Designing a nanobody against a bacterial DUF4258 protein

The target is a bacterial DUF4258 domain-containing protein, and the sequence shown may be just one domain of it.

Target sequence: MKLIYRKHAIIRMFERGIRDEDIRWVLSSGEIISDYPNDSPYPSRLILGWVDKNPIHVLTAQAEDDQMIVITAYRPDSKLWESDFKRKRP

Starting nanobody: DVQLVESGGGLVQAGGSLRLSCAASGFTFSNDLMYWGRQAPGKGREWVSFIDDDGTRTAYASSVKGRFTISRDNAKNTLYLQMNNLKPEDTALYYCAKLTPYGKYYSEQSWGQGTQVTVSS

Modelled complex:
Amino acid sequence: MKLIYRKHAIIRMFERGIRDEDIRWVLSSGEIISDYPNDSPYPSRLILGWVDKNPIHVLTAQAEDDQMIVITAYRPDSKLWESDFKRKRP
Amino acid sequence: DVQLVESGGGLVQAGGSLRLSCAASGFTFSNDLMYWGRQAPGKGREWVSFIDDDGTRTAYASSVKGRFTISRDNAKNTLYLQMNNLKPEDTALYYCAKLTPYGKYYSEQSWGQGTQVTVSS
Repeated sequence: MKLIYRKHAIIRMFERGIRDEDIRWVLSSGEIISDYPNDSPYPSRLILGWVDKNPIHVLTAQAEDDQMIVITAYRPDSKLWESDFKRKRP
Repeated sequence: DVQLVESGGGLVQAGGSLRLSCAASGFTFSNDLMYWGRQAPGKGREWVSFIDDDGTRTAYASSVKGRFTISRDNAKNTLYLQMNNLKPEDTALYYCAKLTPYGKYYSEQSWGQGTQVTVSS
């Protein structure tokens, strides 16, 4: 699996201390929690994973030739997400 | 052949400063995003600082923000890291790395062999 990144995703990963290894772990072991089939140029998905008991969200899309686009990544805020980090709070 | 060669490391007392350089060759340096990373013995790799292709956007890990400054000189194909107010926890092998354009995305990381920074207390 080849990862390709939006520039903004790289900047966010640096600012949040999210490593390439963390992204690969979330993409391989995480749970799809939202689906955006109408996103352009490719459908995208929000994936929840856990690194050392800390939640990480990765927004990703499948591109051609077995490439995965990392659109953004972040550490979800517990004030905005329910305790399972799968649903936003009302 | 892509080459990234780091220099400027050494032994320094806590509170001191060092300036690292990364000489690049074998690719169009001005097209690539660049970053510094570090690895302490027995620990995983940590991203330290990022700079975009024209040098107008930068980012820093929270542990170094305000102390370290990344810069680049595209005319000399060189990346720099100015490290001030060094702490023992900054002790690590420091390496430069690049991300190469792939359309509107970036891919492929190449890393230098690194330069050792040792900060004594």

Numbering is sequential along each chain and follows no antibody scheme. The target site includes a helix bearing Lys7, Ile10, Ile11 and Phe14, and strands bearing Ile4, Tyr5, Gln67 and Ile69. The nanobody meets it with three binding loops (CDR1, CDR2 and CDR3) and its framework residue Trp47.

None of these nanobodies has been made or assayed, so all structures and outcomes are computed. Each variant mutates the nanobody and is compared with the parent sequence, the best design up to that point.

Variant 1. Q: In CDR3, Tyr102 rests against target Ile4 and hydrogen-bonds to Gln67, while Lys104 lies near the similarly charged target Arg6. What do Tyr102→Val and Lys104→Tyr do? A: The pair is predicted to be harmful. Neither new residue keeps steady contact with the target. Losing the packing and hydrogen bond of Tyr102 may outweigh any relief of charge repulsion here.

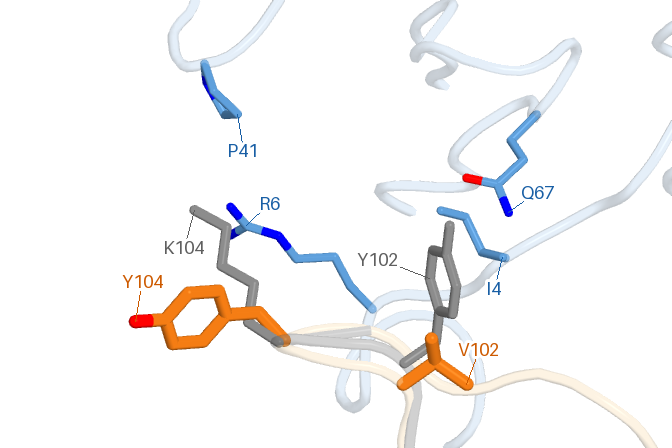
Tyr102→Val and Lys104→Tyr, with old side chains in gray, new ones in orange, and target Ile4, Arg6, Pro41 and Gln67 in blue. In every panel, a dashed line is a polar contact in that particular model; the text goes by what most predictions agree on, which may be fewer bonds.

Variant 2. Q: Tyr106 in CDR3 forms a backbone-to-backbone hydrogen bond with target Tyr5 and leans on target Lys7 and Ile10. How does Tyr106→Trp fare? A: It is predicted to be harmful. Tryptophan keeps the same contacts, and the nanobody's Trp47 even gains one with target Ile10, so the contacts do not explain the decline.

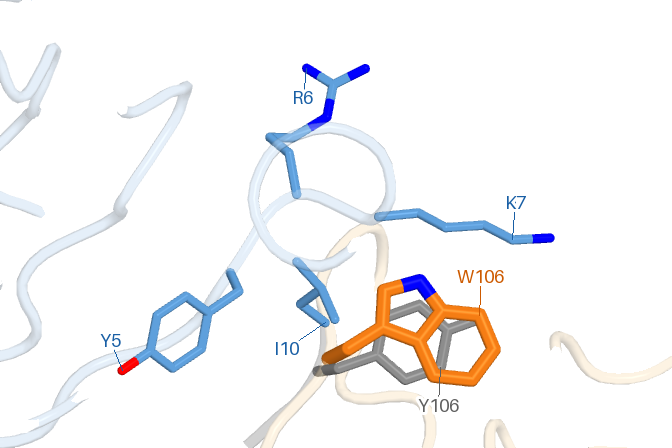
Tyr106→Trp beside target Tyr5, Arg6, Lys7 and Ile10.

Variant 3. Q: Phe50 in CDR2 covers target Ile10, Ile11 and Phe14, and Tyr106 spans the target's strand and helix. What follows from Phe50→Lys with Tyr106→Ile? A: This is predicted to be very harmful, and the nanobody can no longer be placed reliably on the target. Burying a charge against hydrophobic side chains is probably costly, though losing the ring at 106 may also matter.

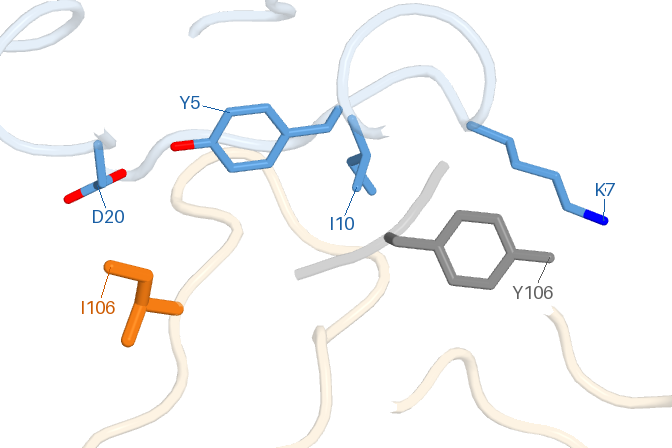
Tyr106→Ile, overlaid on the parent's pose, with target Tyr5, Lys7, Ile10 and Asp20.

Variant 4. Q: Tyr35 in CDR1 touches target Phe14, and Asp53 in CDR2 forms a salt bridge with target Lys7. What about Tyr35→Glu and Asp53→Ser? A: Together they are predicted to be very harmful, leaving no dependable model of the complex. A carboxylate beside a nonpolar ring is a plausible cause, but its effect cannot be separated from that of removing the salt bridge.

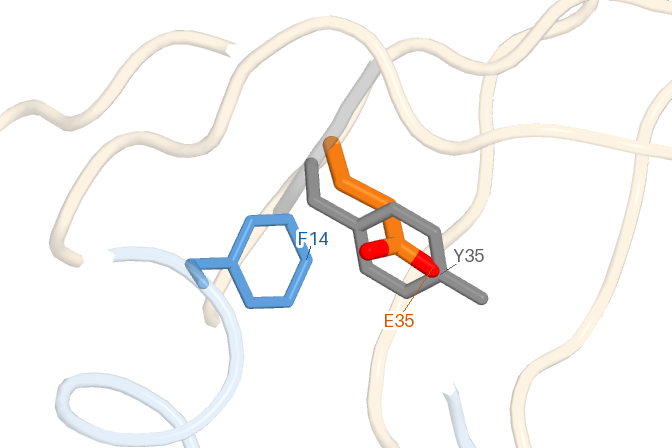
Tyr35→Glu next to target Phe14.

Variant 5. Q: Lys104 sits near target Arg6, and the ring of Tyr106 lies against target Lys7 and Ile10. What happens with Lys104→Ala and Tyr106→Gly? A: The result is predicted to be very harmful, and the binding arrangement becomes uncertain. Glycine has no side chain to pack and makes a loop more flexible, which may undermine the backbone pairing with target Tyr5.

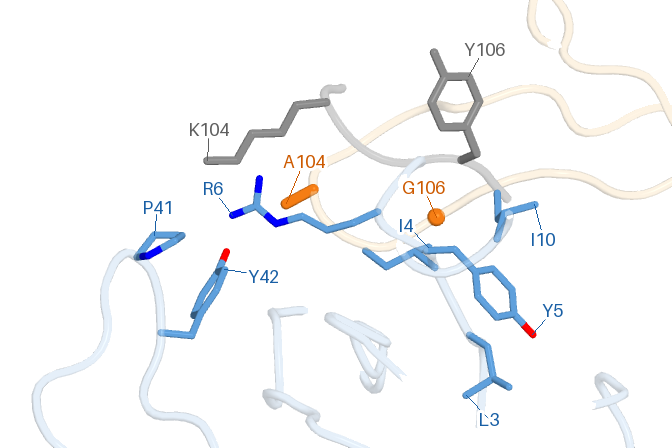
Lys104→Ala and Tyr106→Gly, overlaid on the parent's pose, near target Ile4, Tyr5, Arg6 and Ile10.

Variant 6. Q: Asp53 pairs with target Lys7, while Tyr105 in CDR3 nestles among target Ile4, Tyr5, Arg6 and Ile69. What is the effect of Asp53→Glu and Tyr105→Val? A: These mutations are predicted to be very harmful, with no trustworthy placement of the nanobody. Glutamate preserves the charge, so the likelier problem is that valine is too small to cover the same stretch of target.

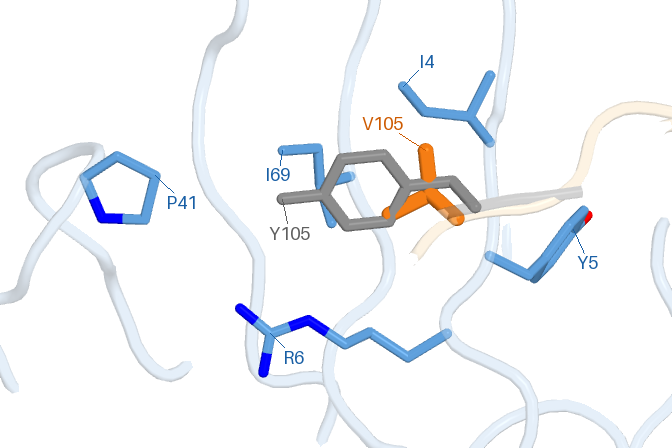
Tyr105→Val among target Ile4, Tyr5, Arg6, Pro41 and Ile69.

Variant 7. Q: Tyr35 meets target Phe14, and Lys104 faces the positive charge of target Arg6. How do Tyr35→Ser and Lys104→Asp perform? A: They are predicted to be harmful. Ser35 only grazes target Phe14, Asp104 hardly reaches target Arg6, and the nanobody's Ser107 leaves target Ile4. The charge reversal yields no salt bridge, so there may be little to offset the lost packing.

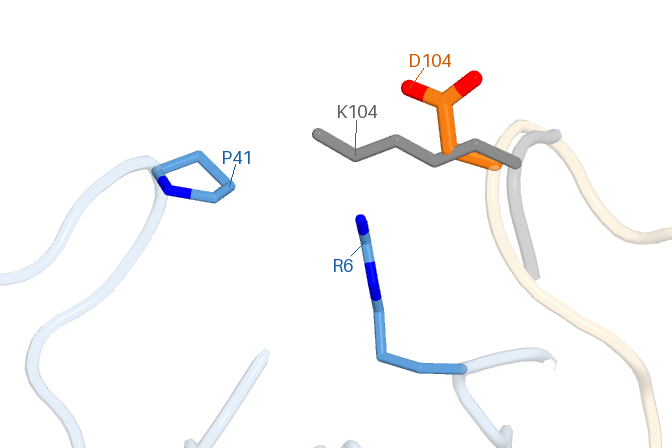
Lys104→Asp near target Arg6 and Pro41.

Variant 8. Q: Tyr102 contacts target Ile4 and Gln67. What does Tyr102→Ala do alone? A: The mutation is predicted to be harmful. Alanine makes no lasting contact, and Ser107 again loses touch with target Ile4. A methyl group seems too short to reach this part of the strand.

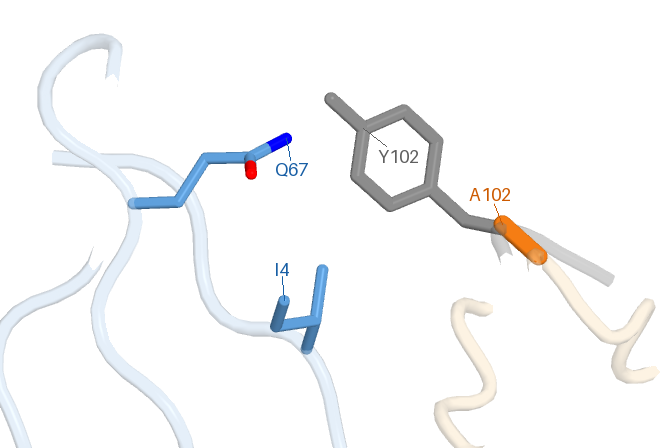
Tyr102→Ala with target Ile4 and Gln67.

Variant 9. Q: Arg57 in CDR2 lies against target Ile11. What comes of Arg57→Gln? A: It is predicted to be harmless but brings no gain, so the starting design remains the parent sequence. Glutamine also rests on target Ile11, suggesting that this contact needs the side chain's carbons more than its charge.

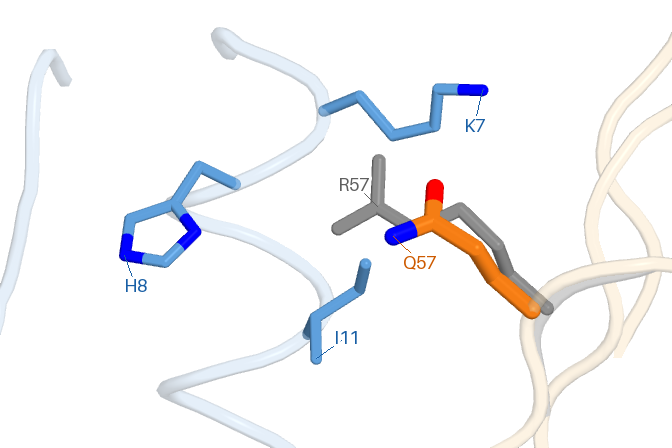
Arg57→Gln beside target Lys7, His8 and Ile11.

Variant 10. Q: Leu99 in CDR3 touches target Ile10. How does Leu99→Phe fare? A: This mutation is predicted to be helpful and joins the parent sequence. The ring reaches target Tyr5 and Phe14 as well as Ile10, probably filling the hydrophobic space between strand and helix more fully. Elsewhere, the nanobody's Ala59 meets target Glu15, Lys104 is no longer close to target Arg6, and Ser107 leaves target Ile4.

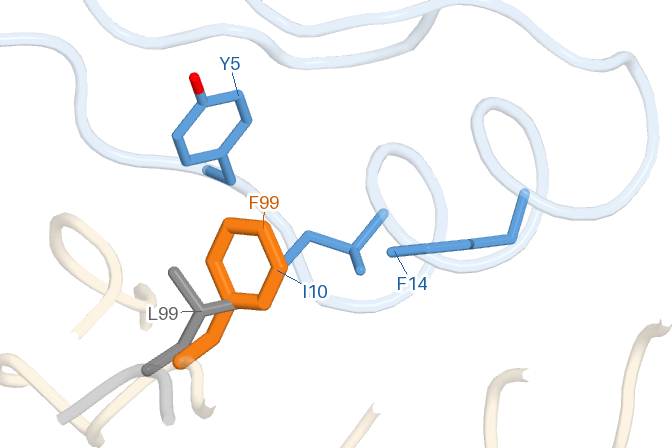
Leu99→Phe among target Tyr5, Ile10 and Phe14.

Variant 11. Q: Tyr102 contacts target Ile4 and Gln67, and Tyr105 covers target Ile4, Tyr5, Arg6 and Ile69. What do Tyr102→Leu and Tyr105→Lys do? A: The combination is predicted to be very harmful. Leu102 merely brushes target Ile4, and Lys105 retains only target Ile4 and Ile69. Removing both rings probably leaves the strands poorly covered, and a new positive charge in the vicinity of target Arg6 may add to the cost.

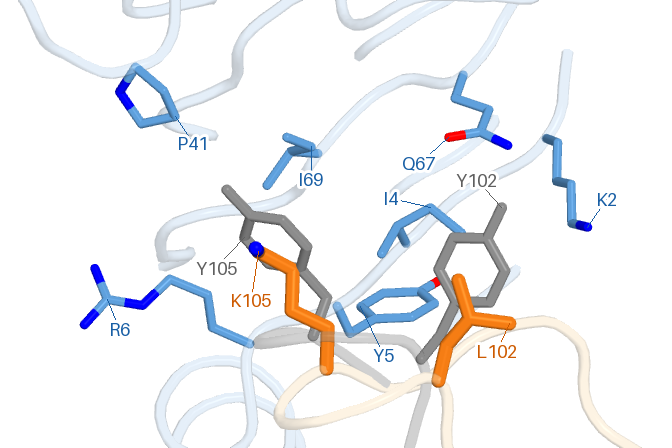
Tyr102→Leu and Tyr105→Lys with target Ile4, Tyr5, Arg6, Gln67 and Ile69.

Variant 12. Q: Tyr35 rests on target Phe14, and Asp53 makes its salt bridge with target Lys7. What follows from Tyr35→Gly and Asp53→Tyr? A: The pair is predicted to be helpful, and both are carried forward. Gly35 scarcely meets target Phe14 and Tyr53 has no stable contact, but new interactions appear elsewhere. Trp47 hydrogen-bonds to the backbone of target Ile18, while in CDR3 Glu108 meets target Leu3 and Gln109 hydrogen-bonds to target Asp20. Ala59 gives up target Phe14, and Phe99 gives up target Tyr5. Less bulk at 35 may let the nanobody settle differently, although neither mutation is tested alone.

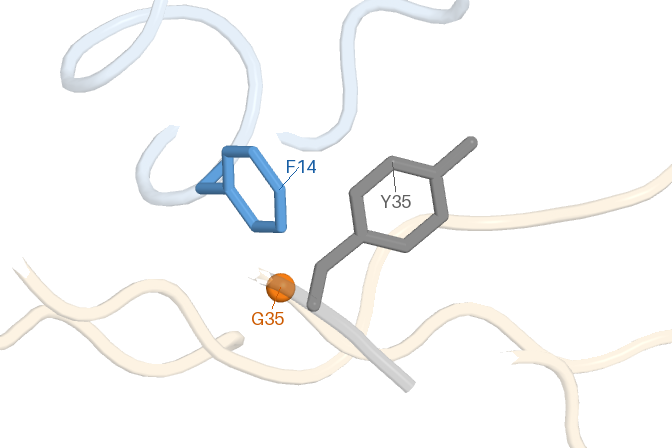
Tyr35→Gly next to target Phe14.

Variant 13. Q: Glu108 now lies against target Leu3 and Tyr5 and forms a salt bridge with target Arg24, while Gln109 hydrogen-bonds to target Asp20. What about Glu108→Val and Gln109→Asp? A: This variant is predicted to be harmful. Val108 keeps only target Tyr5, Asp109 has no steady partner, and Trp47 loses its bond to target Ile18. The lost polar interactions are the likely reason.

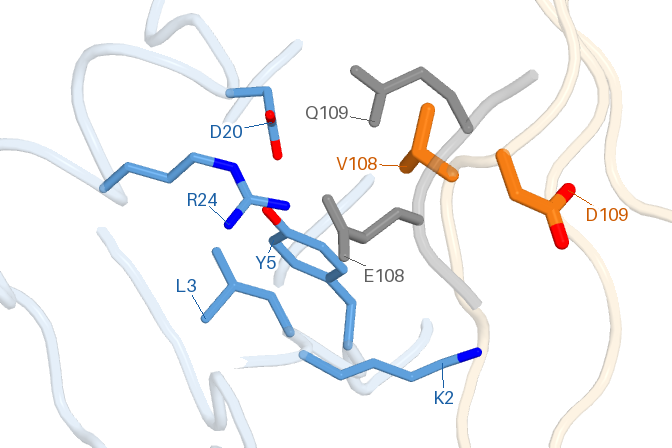
Glu108→Val and Gln109→Asp near target Leu3, Tyr5, Asp20 and Arg24.

Variant 14. Q: Leu33 in CDR1 touches target Lys7, and Glu108 engages target Leu3, Tyr5 and Arg24. How do Leu33→Phe and Glu108→Thr perform? A: They are predicted to be very harmful. Phe33 still meets target Lys7, but Thr108 makes no consistent contact and Gln109 separates from target Asp20. The losses cluster around 108, which suggests that glutamate's length and charge matter, without clearing Phe33.

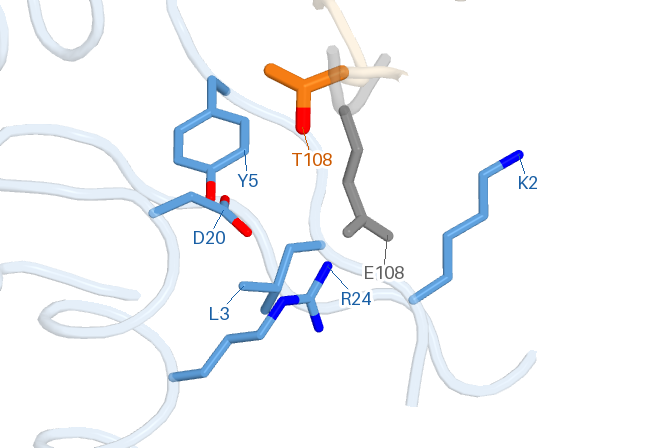
Glu108→Thr with target Leu3, Tyr5, Asp20 and Arg24.

Variant 15. Q: Tyr106 contacts target Tyr5, Lys7 and Ile10, and Gln109 bonds to target Asp20. What is the effect of Tyr106→Trp with Gln109→Asp? A: The change is predicted to be very harmful. Trp106 preserves the tyrosine's contacts, whereas Asp109 puts a negative charge next to target Asp20. Trading a hydrogen bond for repulsion probably accounts for much of the decline.

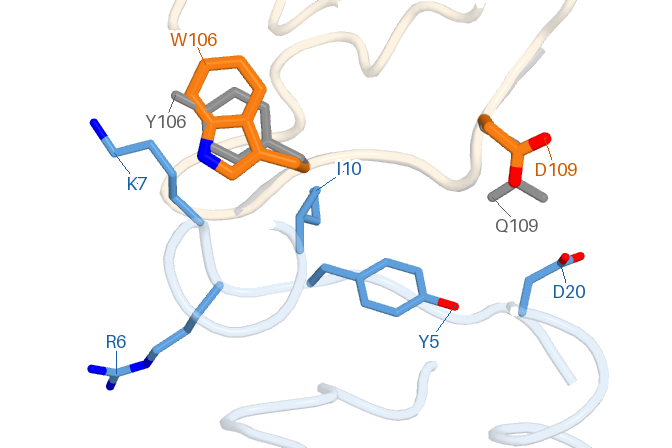
Tyr106→Trp and Gln109→Asp beside target Tyr5, Lys7, Ile10 and Asp20.

Variant 16. Q: Tyr102 still meets target Ile4 and Gln67, and Tyr106 meets target Tyr5, Lys7 and Ile10. What happens with Tyr102→Val and Tyr106→Trp? A: Together they are predicted to be helpful, and both enter the parent sequence. Val102 touches target Ile4 without reaching Gln67, while Trp106 keeps the backbone bond and the packing. These contacts do not explain the gain. Both mutations appear in earlier harmful variants, so their value seems to depend on the surrounding sequence.

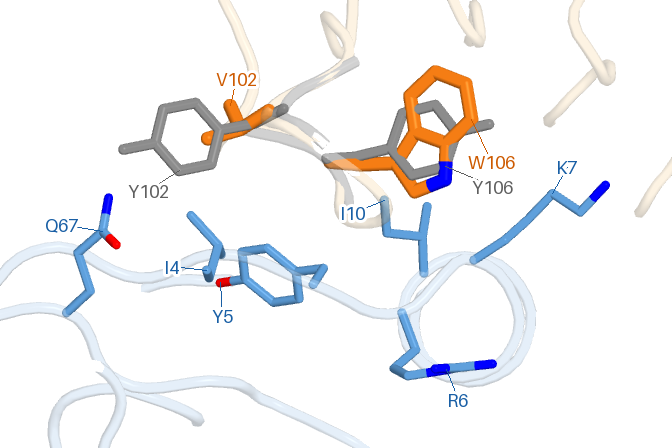
Tyr102→Val and Tyr106→Trp with target Ile4, Tyr5, Lys7, Ile10 and Gln67.

Variant 17. Q: Gly35 has only glancing contact with target Phe14, and Thr100 in CDR3 has no steady target partner. What do Gly35→Tyr and Thr100→Ser do? A: The pair is predicted to be very harmful. Tyr35 regains target Phe14, and Ser100 remains unengaged. Phe99 trades target Phe14 for Tyr5, Ala59 loses target Glu15, and Glu108 loses target Leu3. The restored ring may disturb the fit seen since variant 12, though serine could also alter the loop's shape.

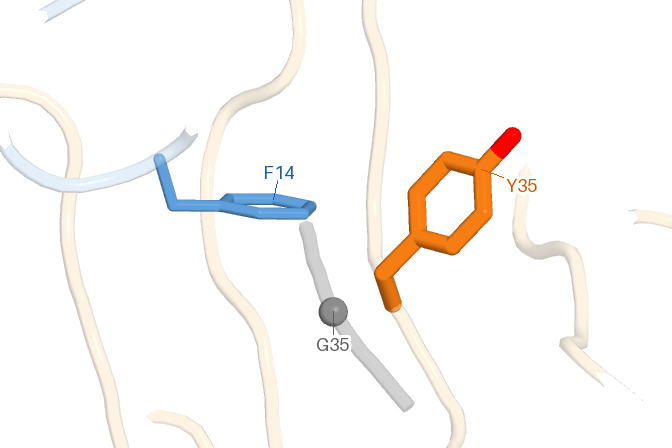
Gly35→Tyr next to target Phe14.

Variant 18. Q: Phe50 now covers target Lys7, Ile10, Ile11 and Phe14, while Arg57 touches target Ile11 and forms a salt bridge with target Glu15. How do Phe50→Tyr and Arg57→Tyr fare? A: They are predicted to be harmless, with no clear advantage, so the parent sequence stays. Tyr50 keeps all those contacts except target Lys7, and Tyr57 rests on target Ile11 and hydrogen-bonds to Glu15. The replacements apparently do much the same jobs.

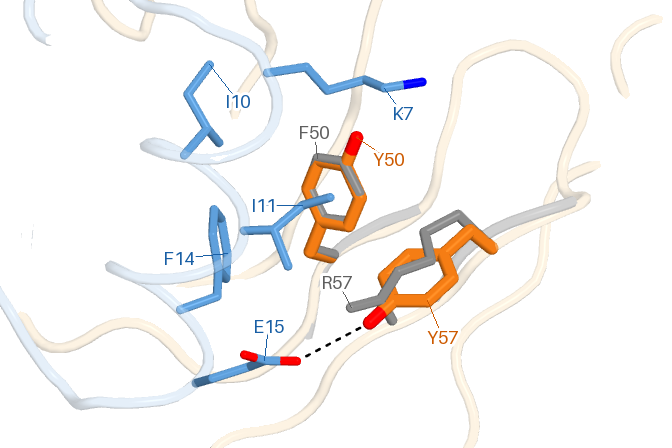
Phe50→Tyr and Arg57→Tyr along target Lys7, Ile10, Ile11, Phe14 and Glu15.

The best design overall is variant 16, which carries Tyr35→Gly, Asp53→Tyr, Leu99→Phe, Tyr102→Val and Tyr106→Trp. It is predicted to be far better than the starting nanobody, and its interface is modelled with confidence.

Final sequence: DVQLVESGGGLVQAGGSLRLSCAASGFTFSNDLMGWGRQAPGKGREWVSFIDYDGTRTAYASSVKGRFTISRDNAKNTLYLQMNNLKPEDTALYYCAKFTPVGKYWSEQSWGQGTQVTVSS

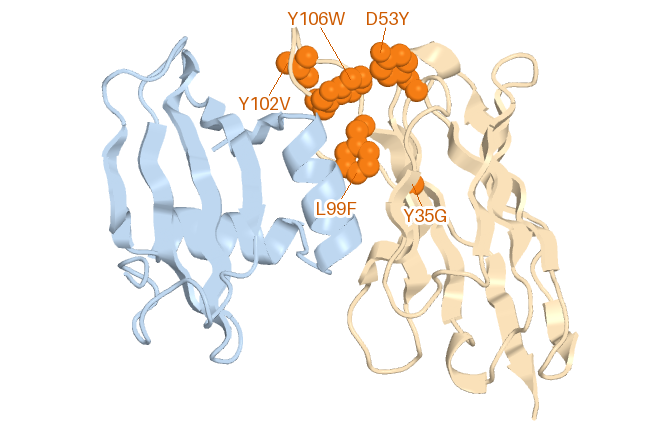
The final complex, with the target in pale blue, the nanobody in pale orange and side chains that differ from the start as orange spheres.

What does this target want from a binder? On its helix, the predictions favor aromatic side chains: the nanobody's Trp47, Phe50, Phe99 and Trp106 together cover target Ile10, Ile11 and Phe14. Opposite charges flank this patch, with Asp52 pairing with target Lys7 and Arg57 with target Glu15. Position 57 is fairly tolerant, and tyrosines at 50 and 57 together serve about as well.

Along the strands, the predictions favor the broad ring of Tyr105, a backbone bond from an aromatic residue 106 to target Tyr5, and a side chain at 102 that packs against target Ile4. Further along CDR3, they favor a long acidic residue at 108 facing target Arg24 and a neutral hydrogen-bond donor at 109 facing target Asp20.

The predictions argue against charges beside the hydrophobic patch, an acid opposite target Asp20, and nonaromatic residues at 105 or 106, although these lessons come from paired mutations. Other preferences are conditional: Gly35 is favored alongside Tyr53 and Phe99, and Val102 with Trp106 is favored once those are in place, so none should be assumed to help by itself.